# Reading side-chain swaps at an antibody interface

The starting design is an antibody Fv set against a DUF6968 domain-containing protein from Acetobacteraceae. Its heavy chain rests mainly on a helical surface, and its light chain on neighboring strands.

Target: MDERADDVFATRTLEVDGVPCFHLRVFKPMPEDDGAYWRCRYVIEGPLTRHSGSQCGIDGMQALLHAIYILGVEAELSEENLTGRLSWDGQSKHFGFPPGDADPGRAEVIRLAQQSQSK

Starting design: VH: QVQLQQPGTDLVKPGASVKLSCKASGYNLLKYDMHWVKQRPGQGLEWIGNIHLRLGIVNQNEKFKNKATLTVDKSSSTAYMHLSSLTSEDSAVYYCAIGKTLLEYWGQGTTLTVSS VL: DIVMTQSQKFMSTSVGDRVSVTCKASQNVDDWVAWYQQKPGQSPKALIYSASNRQSGVPDRFTGSGSGTDFTLTISDVQSEDLTEYFCEQNLWDRSTFGGGTKLEIK

Backbone model:
């Protein structure tokens, strides 16, 4: 059994020119180093975007939040979005992710994630 | 189209530090990660790590955890790699490469020579 | 870490031949594999992404195949400029690793 398919925690699908073919997946956050920190893996796959990565946190909640922020930023920066082709449930005003990276609190979250990943 | 500019050479003494630069120019740079790759003479490619050009988030090969520090100056689209406590083992060509999953565009490399 | 193994450091071939460079991953990487070409004194050049997709501008004599742990770069109708070095790379998750490289030499 492919462990990646069994570990998918949540998904979002966006439309590219109305076709639901831009997929974002987060995987179950998992503890590392005997619980010293947590890691949340993610995948983005669309016609012009393909990326897999992970984010760390002090616990599973923080790791998940960091991964969700990254997915939101990645959708915003995607070639599909920058060329005006990306939508969510037929609209393009937002893709249902937390506020963009202009949020002052987001800068602190990113700083903490960077400290966690350096371990 | 993306272009990456690296200094061609650097000569440093053992025990010193060096800060290597990679300036990116082009469209849509903020969606990319900047990657750093080491190649010793006659050897293969070794991934050091990457840094997200918008967010500054670093992913790094554990082997280089205490050797290399990656930073980015977002306003100038310039990535930096700081190498500390240099030894002869650090003599190599250091490439920057930009991409997300695929290392699509590569700099010409900086040849670092660590010699007394 | 995922180890990428190119078991042959050197391979002999001739212009016009068909040659296959192999790469084995230490664990399943699905199709998160890329291939690079590096000529002496030059930076690497991307050839193949997602195991089988040719990068724009790459001649169609280069083909990639494989999934999971076994990957192959095939060069049909080898040209003199193809007699150089090839690296595979896995790029799954937040850690990239390269194979040790395979140099194609004239027979």
């Amino acid at each position: 059994m492919d462990e990646r398919a069994d570990d998918v925690f949540a998904t979002r699908t966006l439309e590219v020119d109305g076709v639901p073919c831009f997929h974002l997946r987060v995987f179950k956050p998992m503890p590392e180093d005997d619980g010293a920190y947590w890691r949340c893996r993610y995948v983005i796959e669309g016609p012009l975007t393909r990326h897999s990565g992970s984010q760390c946190g002090i616990d599973g909640m923080q790791a998940l939040l960091h991964a969700i922020y990254i997915l939101g930023v990645e959708a915003e920066l995607s070639e599909e979005n920058l060329t005006g082709r990306l939508s969510w449930d037929g609209q393009s005003k937002h893709f249902g992710f937390p506020p963009g990276d202009a949020d002052p609190g987001r800068a602190e979250v990113i700083r903490l994630a960077q400290q966690s990943q350096s371990k | 189209q993306v272009q990456l500019q690296q200094p061609g050479t650097d000569l440093v003494k053992p025990g010193a530090s060096v800060k290597l630069s990679c300036k990116a120019s082009g469209y849509n740079l903020l969606k990319y990660d900047m990657h750093w790759v080491k190649q010793r003479p006659g050897q293969g490619l070794e991934w050091i790590g990457n840094i997200h050009l918008r967010l500054g988030i670093v992913n790094q090969n554990e082997k280089f955890k205490n050797k290399a520090t990656l930073t980015v100056d977002k306003s100038s689209s310039t990535a930096y790699m700081h190498l500390s406590s240099l030894t002869s083992e650090d003599s190599a060509v250091y490439y920057c490469a930009i991409g997300k999953t695929l290392l699509e565009y590569w700099g010409q490399g900086t040849t670092l020579t660590v010699s007394s | 870490d995922i180890v990428m193994t190119q078991s042959q450091k050197f391979m002999s071939t001739s212009v016009g031949d068909r040659v296959s460079v192999t790469c084995k991953a230490s664990q399943n990487v699905d199709d998160w594999v890329a291939w690079y070409q590096q000529k002496p004194g030059q930076s690497p050049k991307a050839l193949i992404y997602s195991a089988s997709n040719r990068q724009s501008g790459v001649p169609d004599r280069f083909t990639g195949s494989g999934s999971g742990t076994d990957f192959t770069l095939t060069i049909s109708d080898v040209q003199s400029e193809d007699l150089t070095e090839y690296f595979c790379e896995q790029n799954l998750w937040d850690r990239s690793t390269f194979g040790g490289g395979t140099k194609l030499e004239i027979k």

Every structure here, and every gain, loss or tie, is computed rather than measured. Numbering runs sequentially along each chain. Binder residues are marked heavy or light, and unmarked residues are the target's. Each variant is built on and compared with the best design so far.

## Heavy Leu55Glu and light Trp32Leu

Heavy Leu55 in CDR-H2 rests on Val73, and light Trp32 in CDR-L1 covers Val43, Arg50, His51 and Ser52. How do these swaps alter the interaction?

Prediction: It is greatly diminished, and both are dropped. No reliable pose emerges. A charge beside a hydrophobic patch and the loss of a broad ring could each be costly.

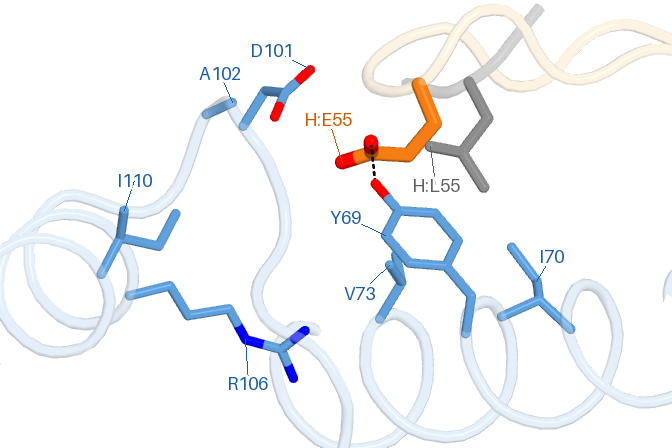
Heavy Leu55Glu near Tyr69, Ile70 and Val73, with the old side chain gray, the new one orange and target residues blue. Only one of the repeated predictions is pictured each time, with dashes for its possible hydrogen bonds; only those that persist from model to model count as bonds in the text.

## Heavy Arg54Tyr and Lys100Asn

Heavy Arg54 in CDR-H2 grazes Val73, Glu76 and Leu77. Heavy Lys100 in CDR-H3 lies against His51 and forms a salt bridge with Glu74. What would you expect for binding?

Prediction: It probably weakens sharply, so neither swap stays. The pose is too uncertain to read, but removing two positive charges near glutamates is a plausible cause.

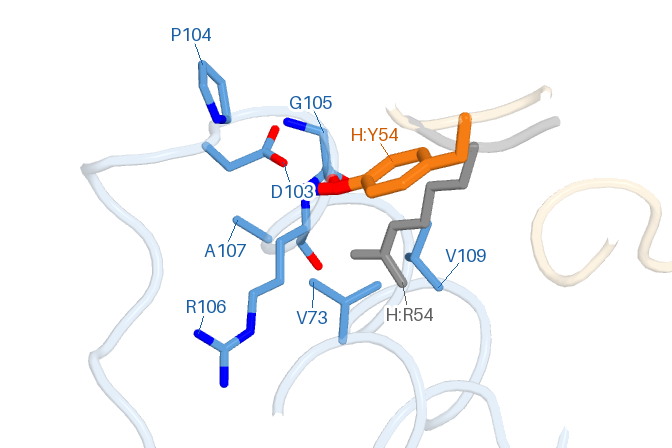
Heavy Arg54Tyr with Val73, Arg106 and Val109.

## Heavy Val58Ser and light Asp94Tyr

Heavy Val58 in CDR-H2 makes no lasting target contact, while light Asp94 in CDR-L3 sits against Gly53. Do these swaps weaken binding?

Prediction: Yes, severely, and both are discarded. No dependable pose is found. Tyrosine may crowd the strand, though the serine could also matter.

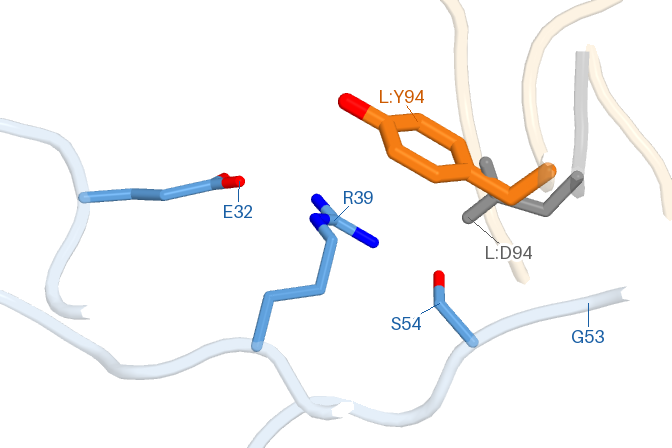
Light Asp94Tyr with Arg39, Gly53 and Ser54.

## Heavy Val58Phe

Heavy Val58, which has no steady partner on the target, now becomes aromatic. How does this alter the interaction?

Prediction: It is greatly enhanced, and the swap is kept. Heavy Phe58 only brushes Gln55, but the pose shifts. Heavy Asn28 gains a hydrogen bond to the Leu77 backbone, heavy Arg54 packs against Val73 and heavy Leu55 reaches Ile70, while light Trp32 leaves Val43. The benefit seems to come indirectly, from reseating the binder.

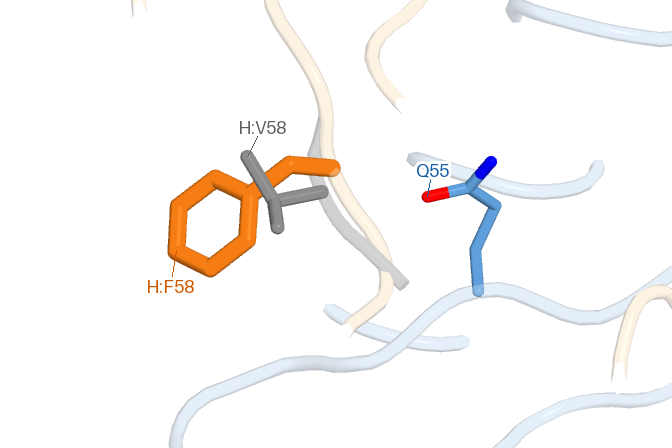
Heavy Val58Phe near Gln55, with the old binder laid onto the new pose.

## Light Leu92Asp and Arg95Trp

In CDR-L3, light Leu92 skims Arg4 and Ser52, and light Arg95 lies against Arg39 despite their like charges. What should these swaps do to binding?

Prediction: They probably weaken it greatly, and neither is retained. Both new residues make only glancing contact. Some hydrogen bonds form elsewhere, but heavy Asn59 loses its bond to Arg39, heavy Glu62 its bond to Tyr37, and heavy Lys65 its salt bridge with Asp33. These losses may outweigh any relief from repulsion.

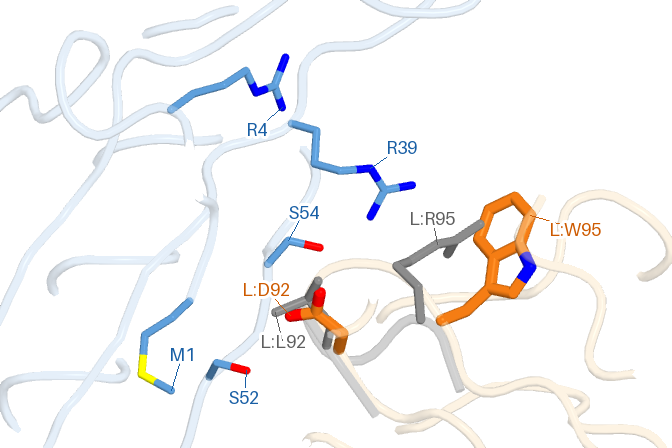
Light Arg95Trp and Leu92Asp with Arg4, Arg39 and Ser52.

## Light Leu92Asn and Trp93Phe

Light Leu92 hardly meets the target, whereas light Trp93 spreads over Arg4, Phe27, Arg41, Val43, Ser52 and Gly53. Does this pair weaken binding?

Prediction: Yes, and it is set aside. Light Asn92 hydrogen-bonds to Ser52, but light Phe93 misses Arg4 and Phe27, and light Asp30 loses its salt bridge with Arg4. The smaller ring may leave this site underfilled.

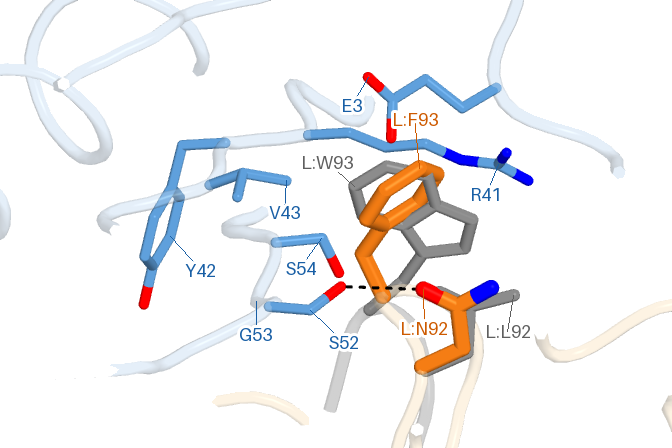
Light Trp93Phe and Leu92Asn with Arg41, Val43 and Ser52.

## Heavy Arg54Met and light Asp31Glu

Heavy Arg54 now packs against Val73 and forms salt bridges with Glu76 and Asp101. Light Asp31 in CDR-L1 pairs with Arg50. How does the interaction change?

Prediction: It is much diminished, and both swaps are dropped. Light Glu31 still pairs with Arg50, but heavy Met54 trades its partners for Val109, and heavy Asn28 and Lys31 let go of Leu77. The lost positive charge is the likelier cause, though it is not tested alone.

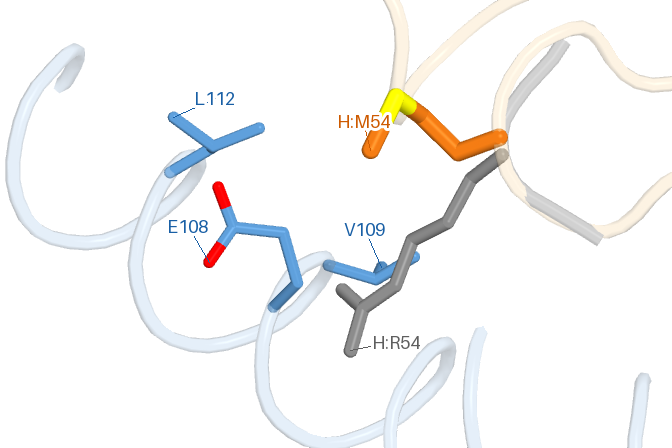
Heavy Arg54Met with Glu108, Val109 and Leu112, with the old binder laid onto the new pose.

## Heavy Lys100His and light Arg95Leu

Heavy Lys100 touches His51 and pairs with Glu74, and light Arg95 still faces Arg39. What would you expect for binding strength?

Prediction: It probably rises, and both swaps are kept. Heavy His100 retains the packing and holds Glu74 by a hydrogen bond. Light Leu95 rests on Arg39 without repelling it. Removing that repulsion may help, although either swap could supply the gain.

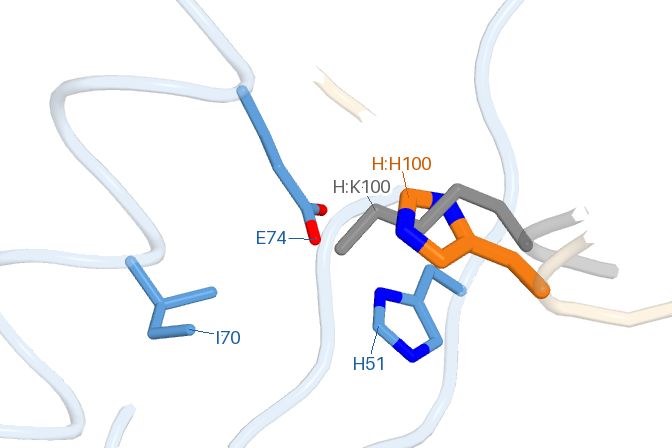
Heavy Lys100His with His51, Ile70 and Glu74.

## Heavy Lys31Asn and Thr101Ser

Heavy Lys31 in CDR-H1 leans on Leu77, and heavy Thr101 in CDR-H3 hydrogen-bonds to the Arg50 backbone. Do these swaps weaken binding?

Prediction: No, binding looks about the same, and the pair is not adopted. Heavy Asn31 stays against Leu77 and adds a bond to its backbone, while heavy Ser101 switches to the Ser52 backbone. An extra hydrogen bond need not pay, perhaps because it replaces one with water.

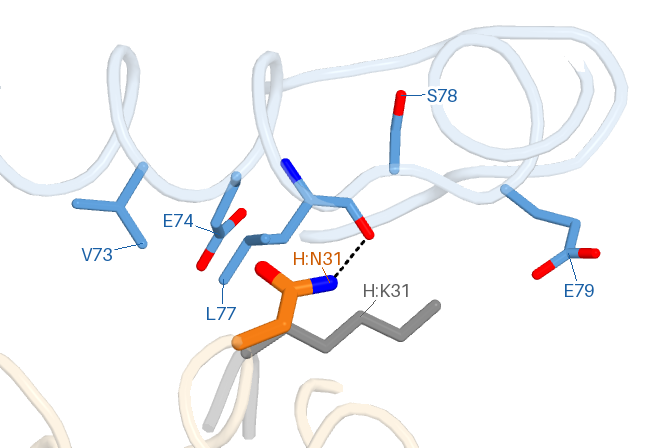
Heavy Lys31Asn with Leu77, Ser78 and Glu79.

## Heavy Asn59Trp

Heavy Asn59 in CDR-H2 hydrogen-bonds to Arg39 and the Ser54 backbone. How does tryptophan alter the interaction?

Prediction: It is greatly diminished, so the asparagine stays. No trustworthy pose remains. A bulky indole probably cannot reproduce the bonds that a compact amide makes here.

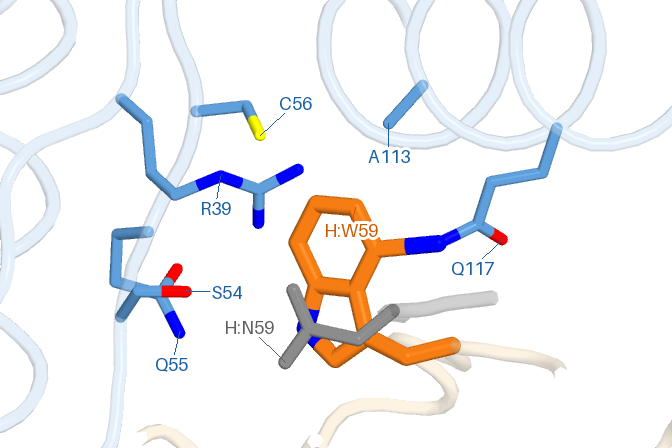
Heavy Asn59Trp with Arg39, Ser54 and Gln55.

## Heavy Arg54Lys and light Asp94Gly

Heavy Arg54 contacts Val73, Glu76 and Asp101. Light Asp94 touches His51 and Gly53, hydrogen-bonds to His51, and bonds backbone to backbone with Ser52. What should happen to binding?

Prediction: It probably strengthens, and both swaps carry forward. Heavy Lys54 keeps Val73 and the Asp101 salt bridge. Light Gly94 keeps only the backbone bond, while light Trp93 picks up Arg4 and gives up some contact with Ser52. The contacts do not readily explain the gain, though glycine may let the loop settle.

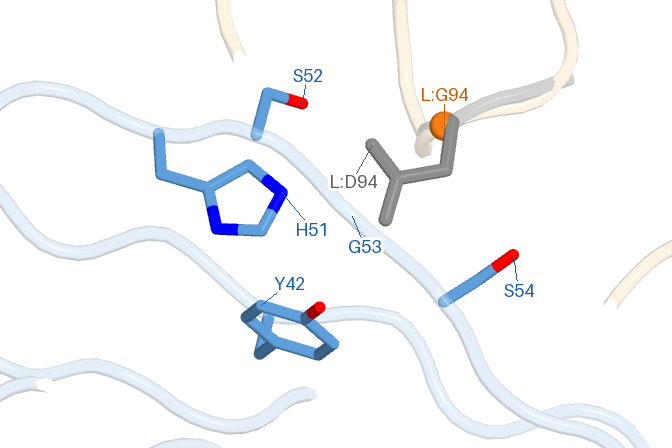
Light Asp94Gly with His51, Ser52 and Gly53.

## Heavy Leu55Ile

Heavy Leu55 nestles against Tyr69, Ile70, Val73 and Gly100. Does isoleucine weaken binding?

Prediction: No, binding looks essentially unaffected, and leucine is retained. Heavy Ile55 keeps all those partners except Gly100, while heavy His52 slips off Val73. The patch appears to accept either hydrophobic shape.

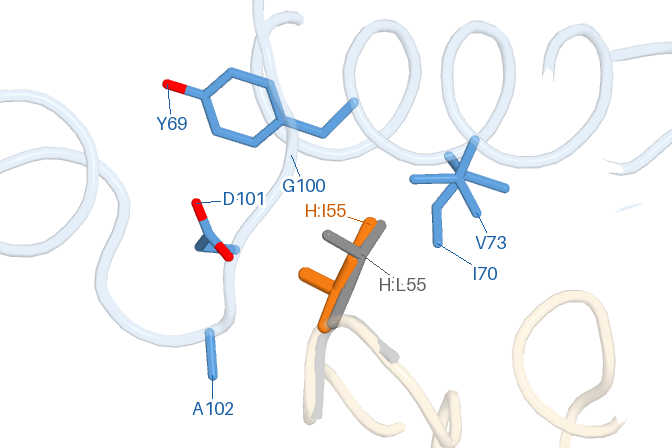
Heavy Leu55Ile with Tyr69, Ile70 and Val73.

## Heavy Ile57Leu and Thr101Ser

Heavy Ile57 in CDR-H2 packs against Gln55 and His66, and heavy Thr101 bonds to the Arg50 backbone. How do these swaps alter the interaction?

Prediction: It is enhanced, and both are kept. Heavy Leu57 additionally reaches Ile70 and Arg106, and the heavy Leu55 backbone gains a hydrogen bond to Arg106. Heavy Ser101 preserves the Arg50 bond. Fuller packing is a plausible reason, but neither swap is tested alone.

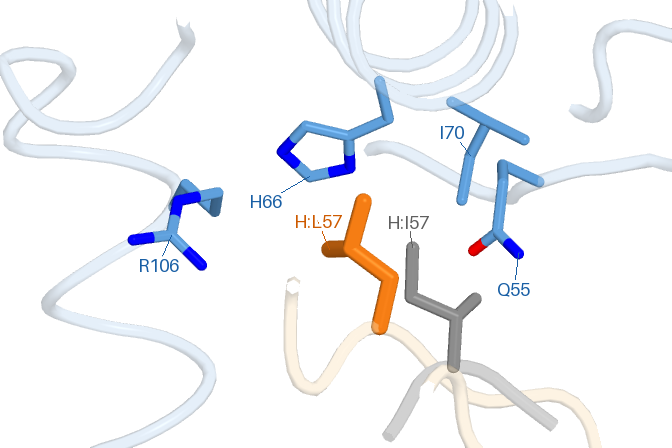
Heavy Ile57Leu with Gln55, His66, Ile70 and Arg106.

## Heavy Leu30Val and light Gly94Ala

Heavy Leu30 in CDR-H1 grazes Val73 and Leu77, and light Gly94 bonds backbone to backbone with Ser52. What would you expect for binding?

Prediction: It probably weakens, and both swaps are dropped. Light Ala94 keeps the backbone bond. Heavy Val30 brushes only Leu77, and heavy Tyr27 loses its packing and hydrogen bond with Glu79. The shorter side chain may unsettle CDR-H1, or alanine may restrict CDR-L3.

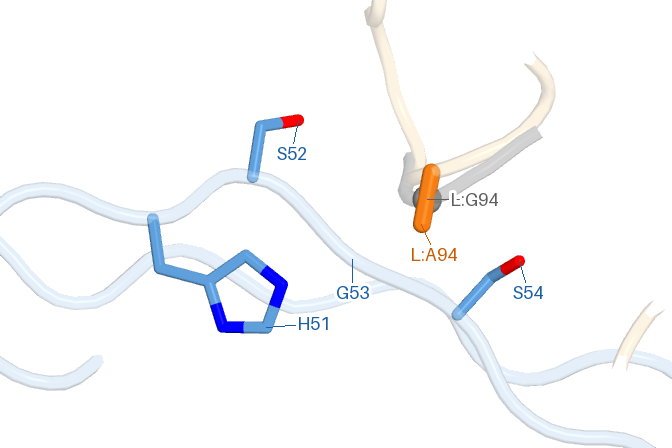
Light Gly94Ala with His51, Ser52 and Gly53.

## What this target wants from a binder

The best design overall carries heavy Arg54Lys, Ile57Leu, Val58Phe, Lys100His and Thr101Ser, plus light Asp94Gly and Arg95Leu. It is predicted to bind far better than the start, with a confidently modelled interface.

Final design: VH: QVQLQQPGTDLVKPGASVKLSCKASGYNLLKYDMHWVKQRPGQGLEWIGNIHLKLGLFNQNEKFKNKATLTVDKSSSTAYMHLSSLTSEDSAVYYCAIGHSLLEYWGQGTTLTVSS VL: DIVMTQSQKFMSTSVGDRVSVTCKASQNVDDWVAWYQQKPGQSPKALIYSASNRQSGVPDRFTGSGSGTDFTLTISDVQSEDLTEYFCEQNLWGLSTFGGGTKLEIK

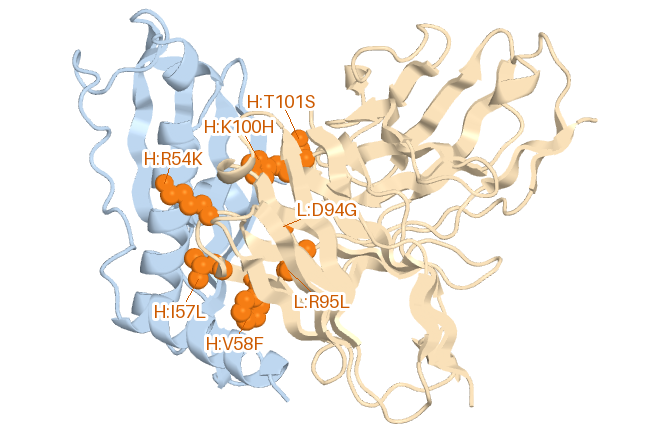
The whole final complex, with the target pale blue, the binder pale orange and side chains that differ from the start as orange spheres.

On the helical surface, the predictions favor hydrophobic packing around Tyr69, Ile70 and Val73, with leucine or isoleucine at heavy 55 and leucine at heavy 57. Phenylalanine at heavy 58, which finally rests on Val109, gives the only gain traced to a single swap. Heavy 54 does best with a positive charge, although its salt bridges do not persist in the final model. Heavy His100 bonds to Glu74, and heavy Tyr27 and Lys31 hold Glu79.

Along the strands, they favor broad tryptophan rings at light 32 and 93, a compact amide at heavy 59, a hydroxyl at heavy 101, glycine at light 94 and leucine at light 95 beside Arg39. Aspartates at light 30 and 31 pair with Arg4 and Arg50.

The clearest thing to avoid is tryptophan at heavy 59. Paired swaps also argue, less firmly, against shrinking either light-chain tryptophan, putting an acid at heavy 55, neutralizing heavy 54, or placing large rings at light 94 or 95.